A binder for this site on the molecular chaperone DnaJ, from Alphaproteobacteria, faces a mixed surface. Greasy side chains lie among arginines and acidic residues, so covering the nonpolar patches means also accommodating the charges beside them. Every structure and outcome here is computed, so each is a prediction and none is a measurement.

The target sequence is: MHPQIRQWKLAIERFYATPDPDYREMARMVAEIAATDLDETLRQAAAQVLPILRRAALTSADRRTRVMALRRLGIIGDALHMLAMPLFGRRGLAPKAPTQEDQYRQLLGLPLGRRLATTEIHQAFKHAAKTAHPDGGGNGPAFHELAAARDALIRHH

The starting binder, a 67-residue minibinder, is: DEELEELEEELQRAQVSFNIQMRKVESMAASPSSRKRAKKKAKELEKSFRKIKREILRLMEEVRRRQ

The binder has two helices and meets the target mainly through the first. All mutations are in the binder, and each mutant is built on the best design so far and compared with it.

Q: Assume Ser17→Met is introduced. Is binding to the target predicted to drop?

A: No, it is predicted to rise. Ser17, in the first helix, touches only the target's Met82. Methionine reaches Asp78 and Ala79 as well, and the binder settles into a different position. A longer, flexible, nonpolar side chain probably covers surface that serine leaves open. Met17 is carried forward.

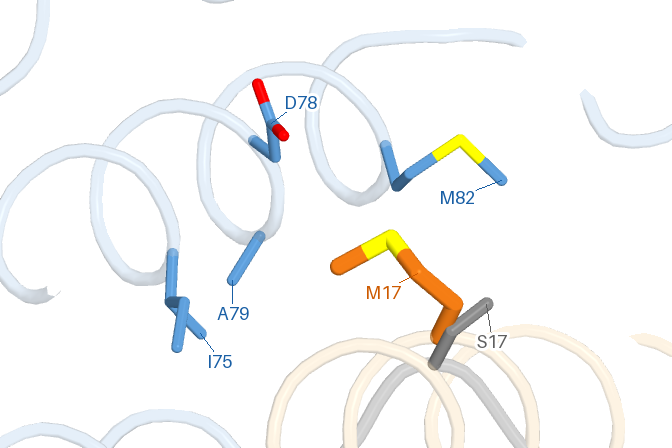
Ser17→Met near Ile75, Asp78, Ala79 and Met82, with the old side chain gray, the new one orange and target residues blue. These views use one predicted model apiece and draw its polar contacts as dashes; the text follows the consensus of the predictions, so the two can differ.

Q: Is complex formation favoured or disfavoured by Asn19→Lys?

A: Neither; it is predicted to be about the same. Both side chains rest against the target's Thr41 from the first helix, and the added charge finds no partner. Asn19 stays.

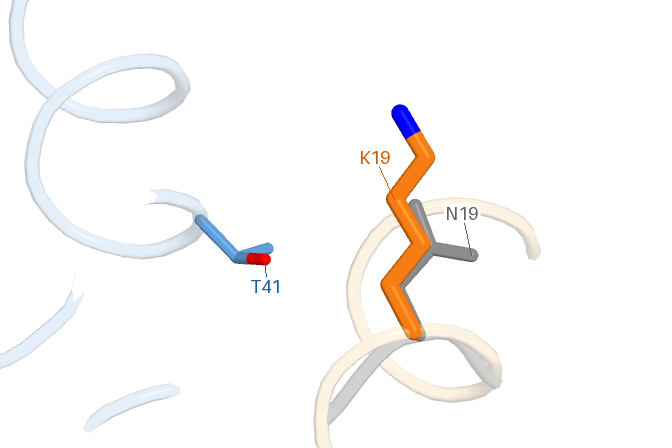
Asn19→Lys beside the target's Thr41.

Q: Is binding lost with Glu5→Ile, Val16→Leu and Arg37→Ile together?

A: Yes, predicted binding declines sharply. Beforehand, Glu5 forms a salt bridge with the target's Arg64 and touches Met68, Val16 sits against Thr41 and Ile75, and Arg37 reaches Phe88 from the second helix. The mutant cannot be placed reliably, so its contacts are unknown and no single mutation can be blamed. It is set aside.

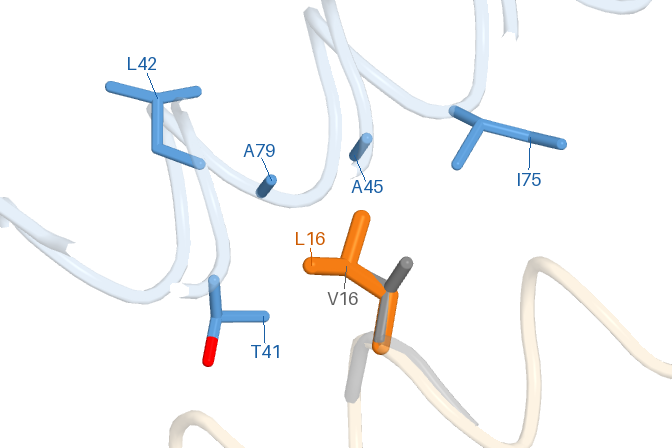
Val16→Leu laid onto the earlier pose, among the target's Thr41, Leu42, Ala45, Ile75 and Ala79.

Q: Does Met28→Gln make the binder stickier?

A: No, it is predicted to be less sticky. Met28, late in the first helix, lies against the target's Phe88, whereas glutamine touches Leu87 instead. A polar amide is probably a poorer partner than methionine for this greasy loop. Met28 stays.

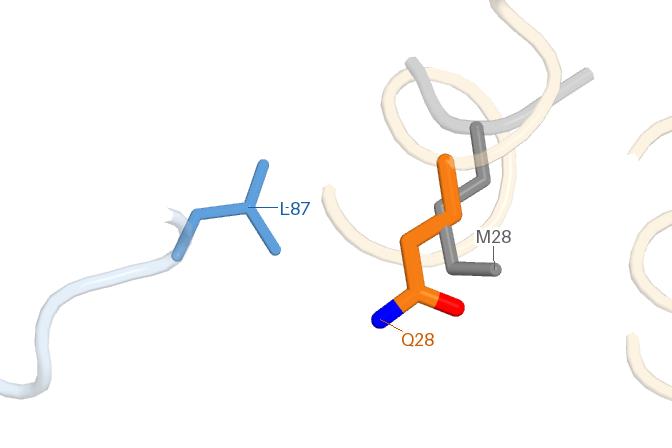
Met28→Gln beside the target's Leu87.

Q: Suppose Glu5→Val, Glu6→Met and Gln12→Arg are made together. Is binding expected to drop?

A: Yes, it is expected to drop steeply. Val5 loses glutamate's contacts with the target's Arg64 and Met68, while Met6 gains a hold on Arg71 and His127. Arg12 still touches Ile75 but lacks glutamine's hydrogen bonds to Gln48 and Arg72, and the binder moves. A positive charge near the target's Arg72 may be unwelcome, though the mutations cannot be separated. None is kept.

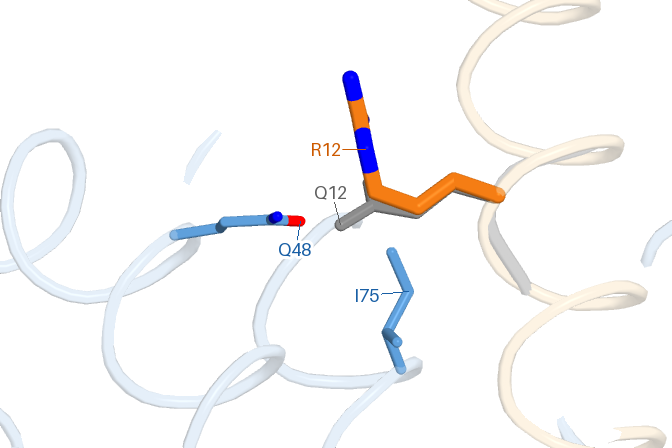
Gln12→Arg with the target's Gln48 and Ile75.

Q: Do Glu8→Trp, Glu9→Gln and Ile20→Val favour or disfavour the complex?

A: They strongly disfavour it in the prediction. Before the change, Glu8 only grazes the target's Arg72, Glu9 pairs with Arg71, and Ile20 nestles among Thr41, Ala79, Met82 and Leu83. Shortening that well-surrounded isoleucine could be costly, but no dependable structure emerges to show it. All three are discarded.

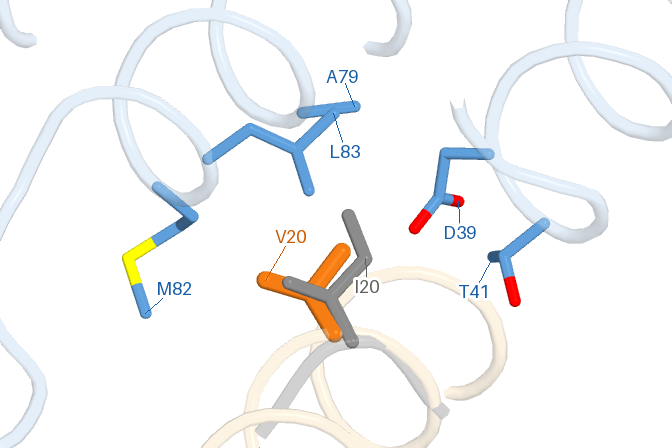
Ile20→Val laid onto the earlier pose, near the target's Thr41, Ala79, Met82 and Leu83.

Q: Is binding lost with Glu5→Met, Glu8→Asp and Arg37→Glu?

A: No, it is predicted to be preserved. Met5 keeps contact with the target's Met68 but gives up the salt bridge to Arg64, and Glu37 lets go of Phe88. Asp8 meanwhile forms a salt bridge with Arg72. The gains and losses may cancel, or each may matter little. The best design so far is unchanged.

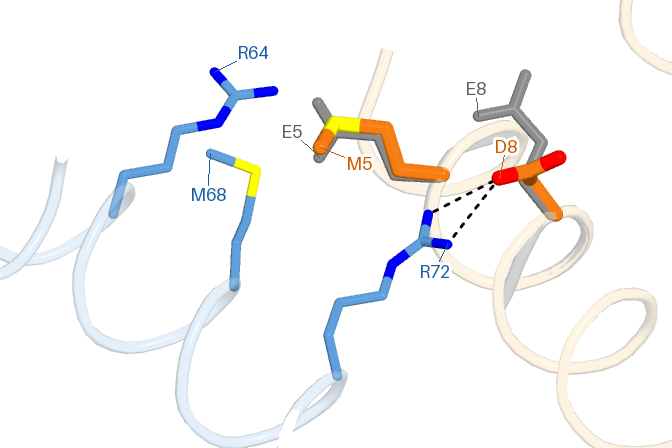
Glu5→Met and Glu8→Asp with the target's Arg64, Met68 and Arg72.

Q: Does Glu9→His make the binder stickier?

A: Yes, it is predicted to be stickier. Glu9 lies along the target's Arg71 and Arg72, forming a salt bridge with Arg71. Histidine stays against both, hydrogen-bonds to the backbone of Arg71 and also reaches Ile75. The binder's Glu5 switches its salt bridge from Arg64 to Arg72, and its Val16 gains contact with Ala45. A ring that can both pack and hydrogen-bond seems worth more here than the charge pair. His9 is carried forward.

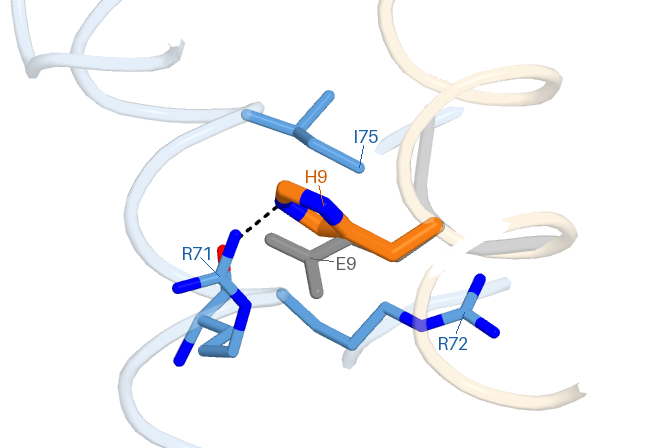
Glu9→His with the target's Arg71, Arg72 and Ile75.

Q: Assume Glu2→Phe, Ile20→Thr and Arg23→Thr are introduced. Is binding predicted to drop?

A: Yes, by a wide margin. Phe2 finds the target's Leu107, but Thr20 retains only Leu83, losing Thr41 and Ala79. Thr23 lacks arginine's salt bridge to Asp39 and hydrogen bond to Thr41. The binder shifts, and its His9 loses the backbone hydrogen bond. The two short threonines are plausible culprits, though neither is tested alone. The mutant is set aside.

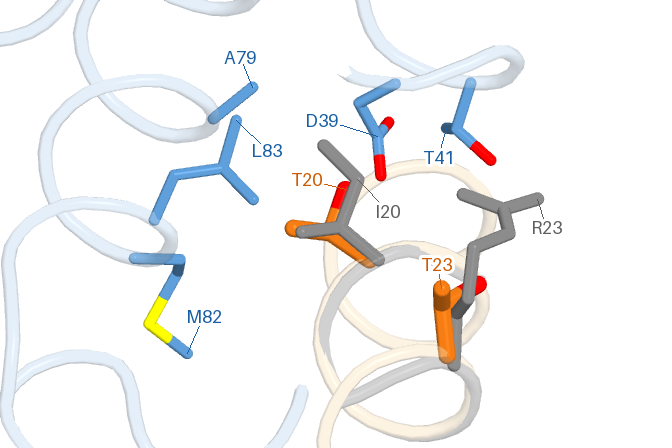
Ile20→Thr and Arg23→Thr near the target's Asp39, Thr41, Ala79, Met82 and Leu83.

Q: Is complex formation favoured or disfavoured by Gln12→Glu, Gln21→Met and Leu59→Phe?

A: It is predicted to be heavily disfavoured. Glu12 holds none of glutamine's contacts with the target's Gln48, Arg72 and Ile75. Met21 touches Met82 as glutamine does, and Phe59, in the second helix, finds no lasting partner. The binder moves, loosening its Glu5 and His9. Charge at position 12 is again a suspect, perhaps because it is costly to bury beside Ile75. None is kept.

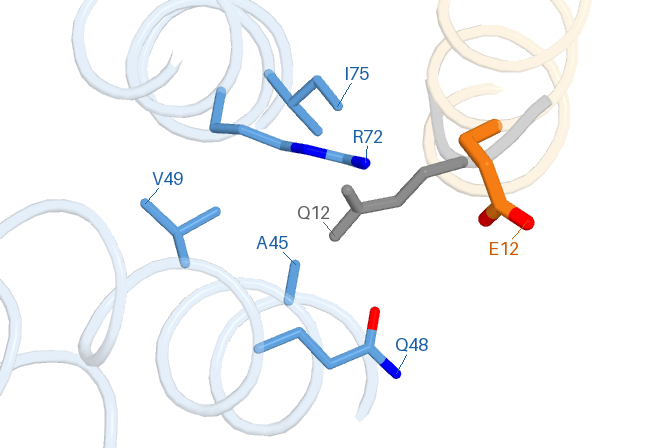
Gln12→Glu near the target's Ala45, Gln48, Val49, Arg72 and Ile75.

Q: Is binding lost with Glu5→Asn, Val16→Ile and Lys24→Glu?

A: Yes, predicted binding falls a long way. In the best design so far, Glu5 pairs with the target's Arg72, Val16 fits against Ala45 and Ile75, and Lys24 hydrogen-bonds to the backbone of Met82 and Met85. Glutamate cannot donate such bonds, and isoleucine may crowd the space that valine fills. With no trustworthy placement for the mutant, these remain guesses. It is discarded.

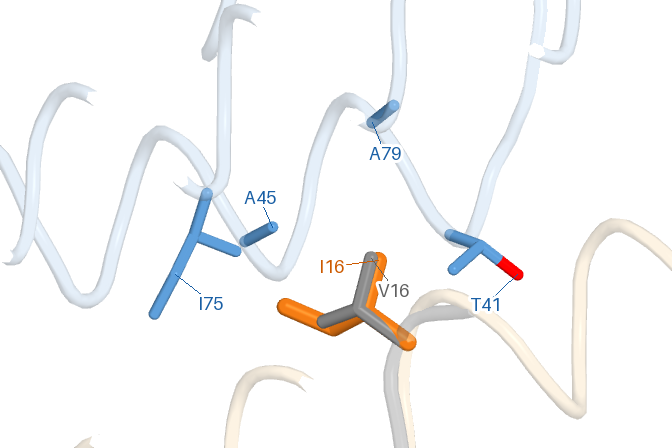
Val16→Ile laid onto the earlier pose, among the target's Thr41, Ala45, Ile75 and Ala79.

Q: Does Arg13→Tyr make the binder stickier?

A: No, the prediction is less sticky. Arg13, midway along the first helix, touches the target's Ile75 and Gln106 and forms a salt bridge with Asp78. Tyrosine keeps Ile75 and hydrogen-bonds to Asp78, but a neutral hydroxyl appears to be an incomplete substitute for the positive charge. Arg13 stays.

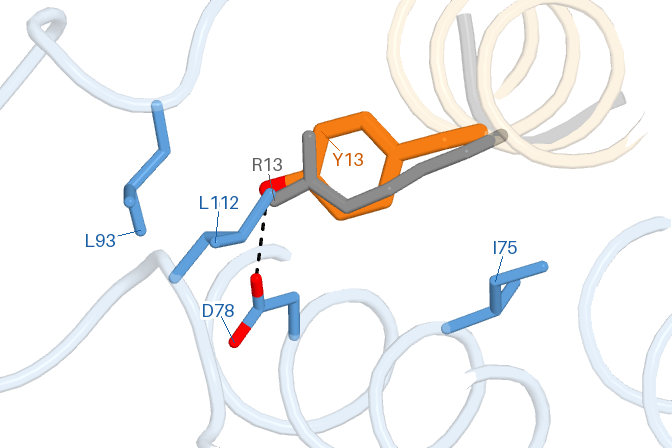
Arg13→Tyr with the target's Ile75, Asp78, Leu93 and Leu112.

Q: Suppose Asn19→Ser is introduced. Is binding expected to drop?

A: No, it is expected to stay level. Serine touches the target's Thr41 just as asparagine does, and a new salt bridge from the binder's Glu8 to Arg72 brings no clear benefit. Position 19 seems indifferent to side-chain length among the polar residues tried. Asn19 stays.

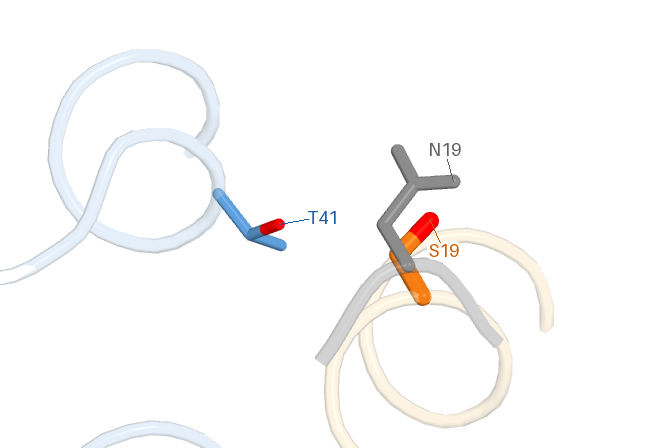
Asn19→Ser beside the target's Thr41.

Q: Is the complex favoured or disfavoured by Glu6→Met?

A: Neither, according to the prediction. Glu6, early in the first helix, forms a salt bridge with the target's Arg71 and touches His127. Methionine simply leans on Arg71, so nonpolar contact with the arginine's long side chain seems to serve about as well. The mutation is not adopted.

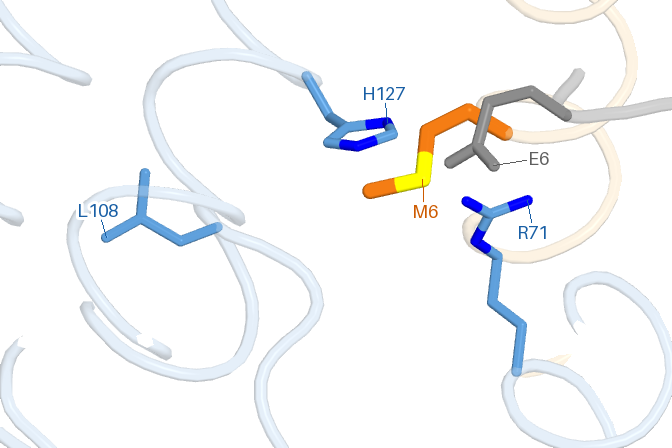
Glu6→Met near the target's Arg71, Leu108 and His127.

Q: Is binding lost with Glu6→Ile, Glu10→Gln and Gln12→Met?

A: No, predicted binding improves. Ile6 rests on the target's Arg71, and as the binder shifts, its Glu2 takes over the salt bridge to that residue. Gln10 reaches Gln106, where glutamate has no stable partner. Met12 trades hydrogen bonds to Gln48 and Arg72 for packing against Ala45 and Gln48, while keeping Ile75. That fits a preference for uncharged residues at position 12, but the credit belongs to the set. All three are carried forward.

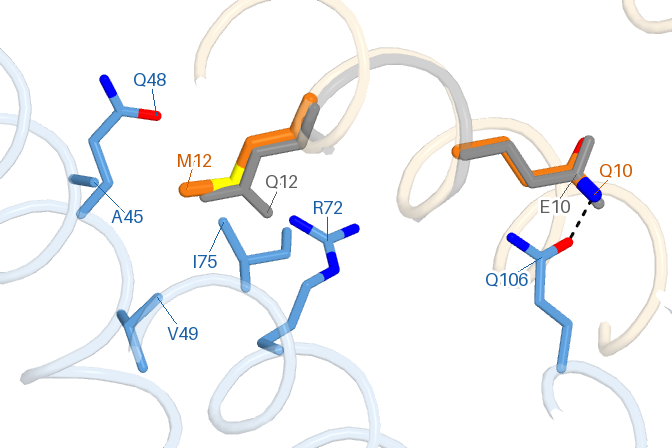
Gln12→Met and Glu10→Gln with the target's Ala45, Gln48, Ile75 and Gln106.

Q: Does Arg13→Leu make the binder stickier?

A: No, it is predicted to be far less sticky. Leucine touches the target's Ile75 and Asp78 but loses the salt bridge to Asp78 and the contact with Leu112. The binder moves, and its His9 parts from Arg72. Unlike tyrosine, leucine cannot even offer the aspartate a hydrogen bond, which may explain the larger setback. Arg13 stays.

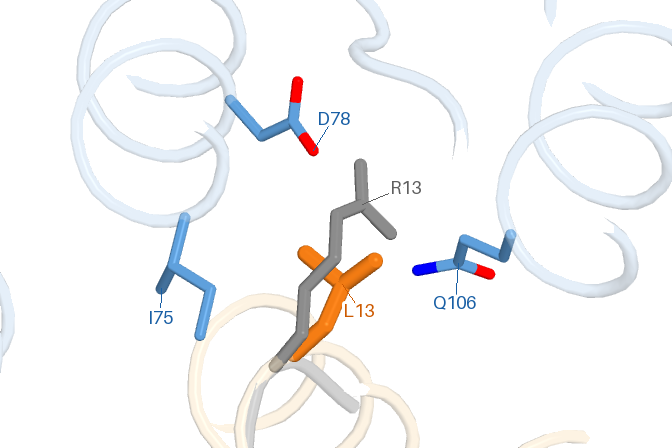
Arg13→Leu with the target's Ile75, Asp78 and Gln106.

Q: Assume Gln21→Arg, Lys24→Gln and Lys41→Ile are introduced. Is binding predicted to drop?

A: No, it is predicted to hold about steady. Arg21 keeps the target's Met82 and adds Leu87. Gln24 preserves the hydrogen bond to the backbone of Met82 but loses Met85, Leu83 and Leu87. As the binder shifts, Ile41 in its second helix takes over from Arg37 against the target's Phe88. Contacts seem to be traded with little net gain, and none of the mutations is kept.

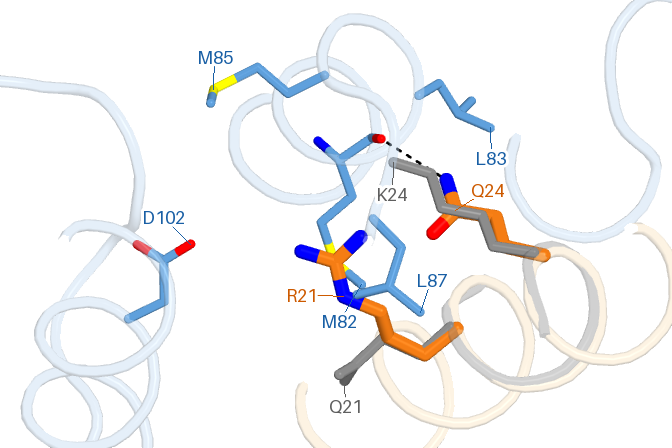
Lys24→Gln and Gln21→Arg near the target's Met82, Leu83, Met85 and Leu87.

Q: Do Asn19→Lys, Lys24→Gln and Val25→Ala favour or disfavour complex formation?

A: Neither; the predicted effect is negligible. Lys19 still meets the target's Thr41, and Ala25 just brushes Leu87. Gln24 touches Leu87 but makes neither of lysine's backbone hydrogen bonds. Those bonds may be dispensable, or new contacts from the binder's Ser48 and Ile52 to the target's Pro95, Lys96 and Ala97 may compensate. The best design so far stands.

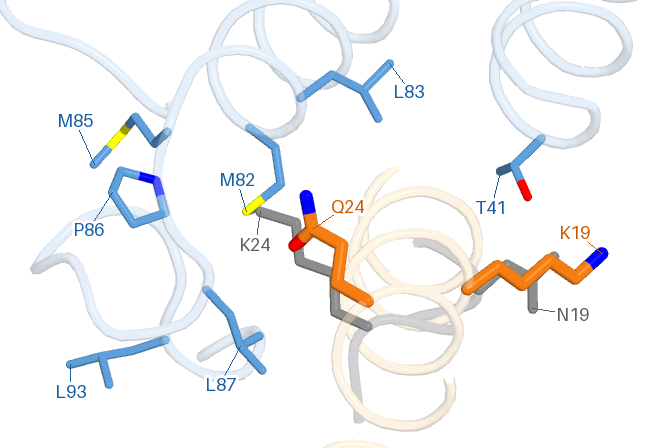
Lys24→Gln and Asn19→Lys near the target's Thr41, Met82, Met85 and Leu87.

Q: Is binding lost with Ser34→Lys?

A: No, it is predicted to be preserved. Position 34 lies in the loop between the binder's helices, and neither residue makes lasting contact with the target. The binder shifts for reasons the contacts do not explain. Ser34 stays.

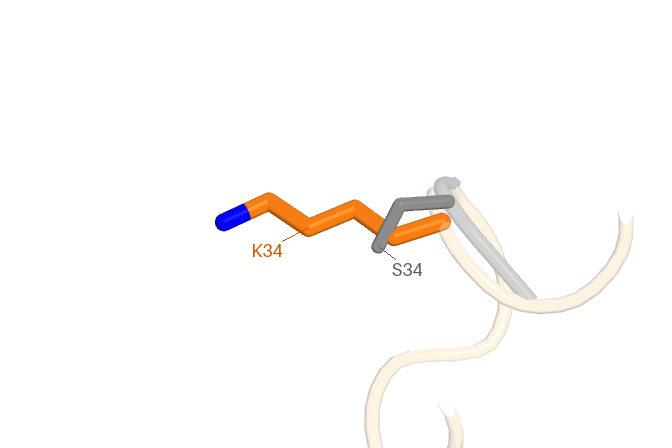
Ser34→Lys, with no target residue close enough to be drawn.

The best design overall carries Glu6→Ile, Glu9→His, Glu10→Gln, Gln12→Met and Ser17→Met. It is predicted to bind far better than the starting design, with a confidently modelled interface.

Its sequence is: DEELEILEHQLMRAQVMFNIQMRKVESMAASPSSRKRAKKKAKELEKSFRKIKREILRLMEEVRRRQ

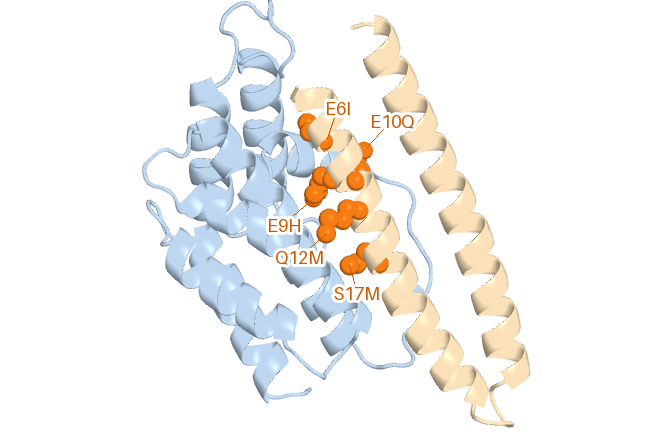
The final complex, with the target pale blue, the binder pale orange and the side chains that differ from the start as orange spheres.

The predictions favour a helix whose side chains gather around the target's Ile75, as the binder's His9, Met12, Arg13 and Val16 all do. Single mutations give the clearest guidance. Position 9 prefers histidine to glutamate against the target's Arg71 and Arg72. Position 13 wants arginine's positive charge for Asp78, position 17 a long nonpolar side chain over Asp78 and Ala79, and position 28 methionine against Phe88.

Combined mutations suggest, less firmly, an uncharged residue at position 12, valine at 16, a full-sized hydrophobic residue at 20 for the target's Ala79, Met82 and Leu83, and arginine at 23 for Asp39. The binder's Glu2 and Glu5 pair with the target's Arg71 and Arg72, but position 6 needs no charge. Positions 19 and 34 tolerate the changes tried, and 24 accepts glutamine alongside other mutations.

Above all, the predictions argue against removing the charge at position 13 or putting a polar amide at 28. Charging position 12, enlarging 16, shortening 20 or 23 and making 24 acidic appear only in mutants predicted to bind much worse, so they are best avoided too, although their individual costs are unknown.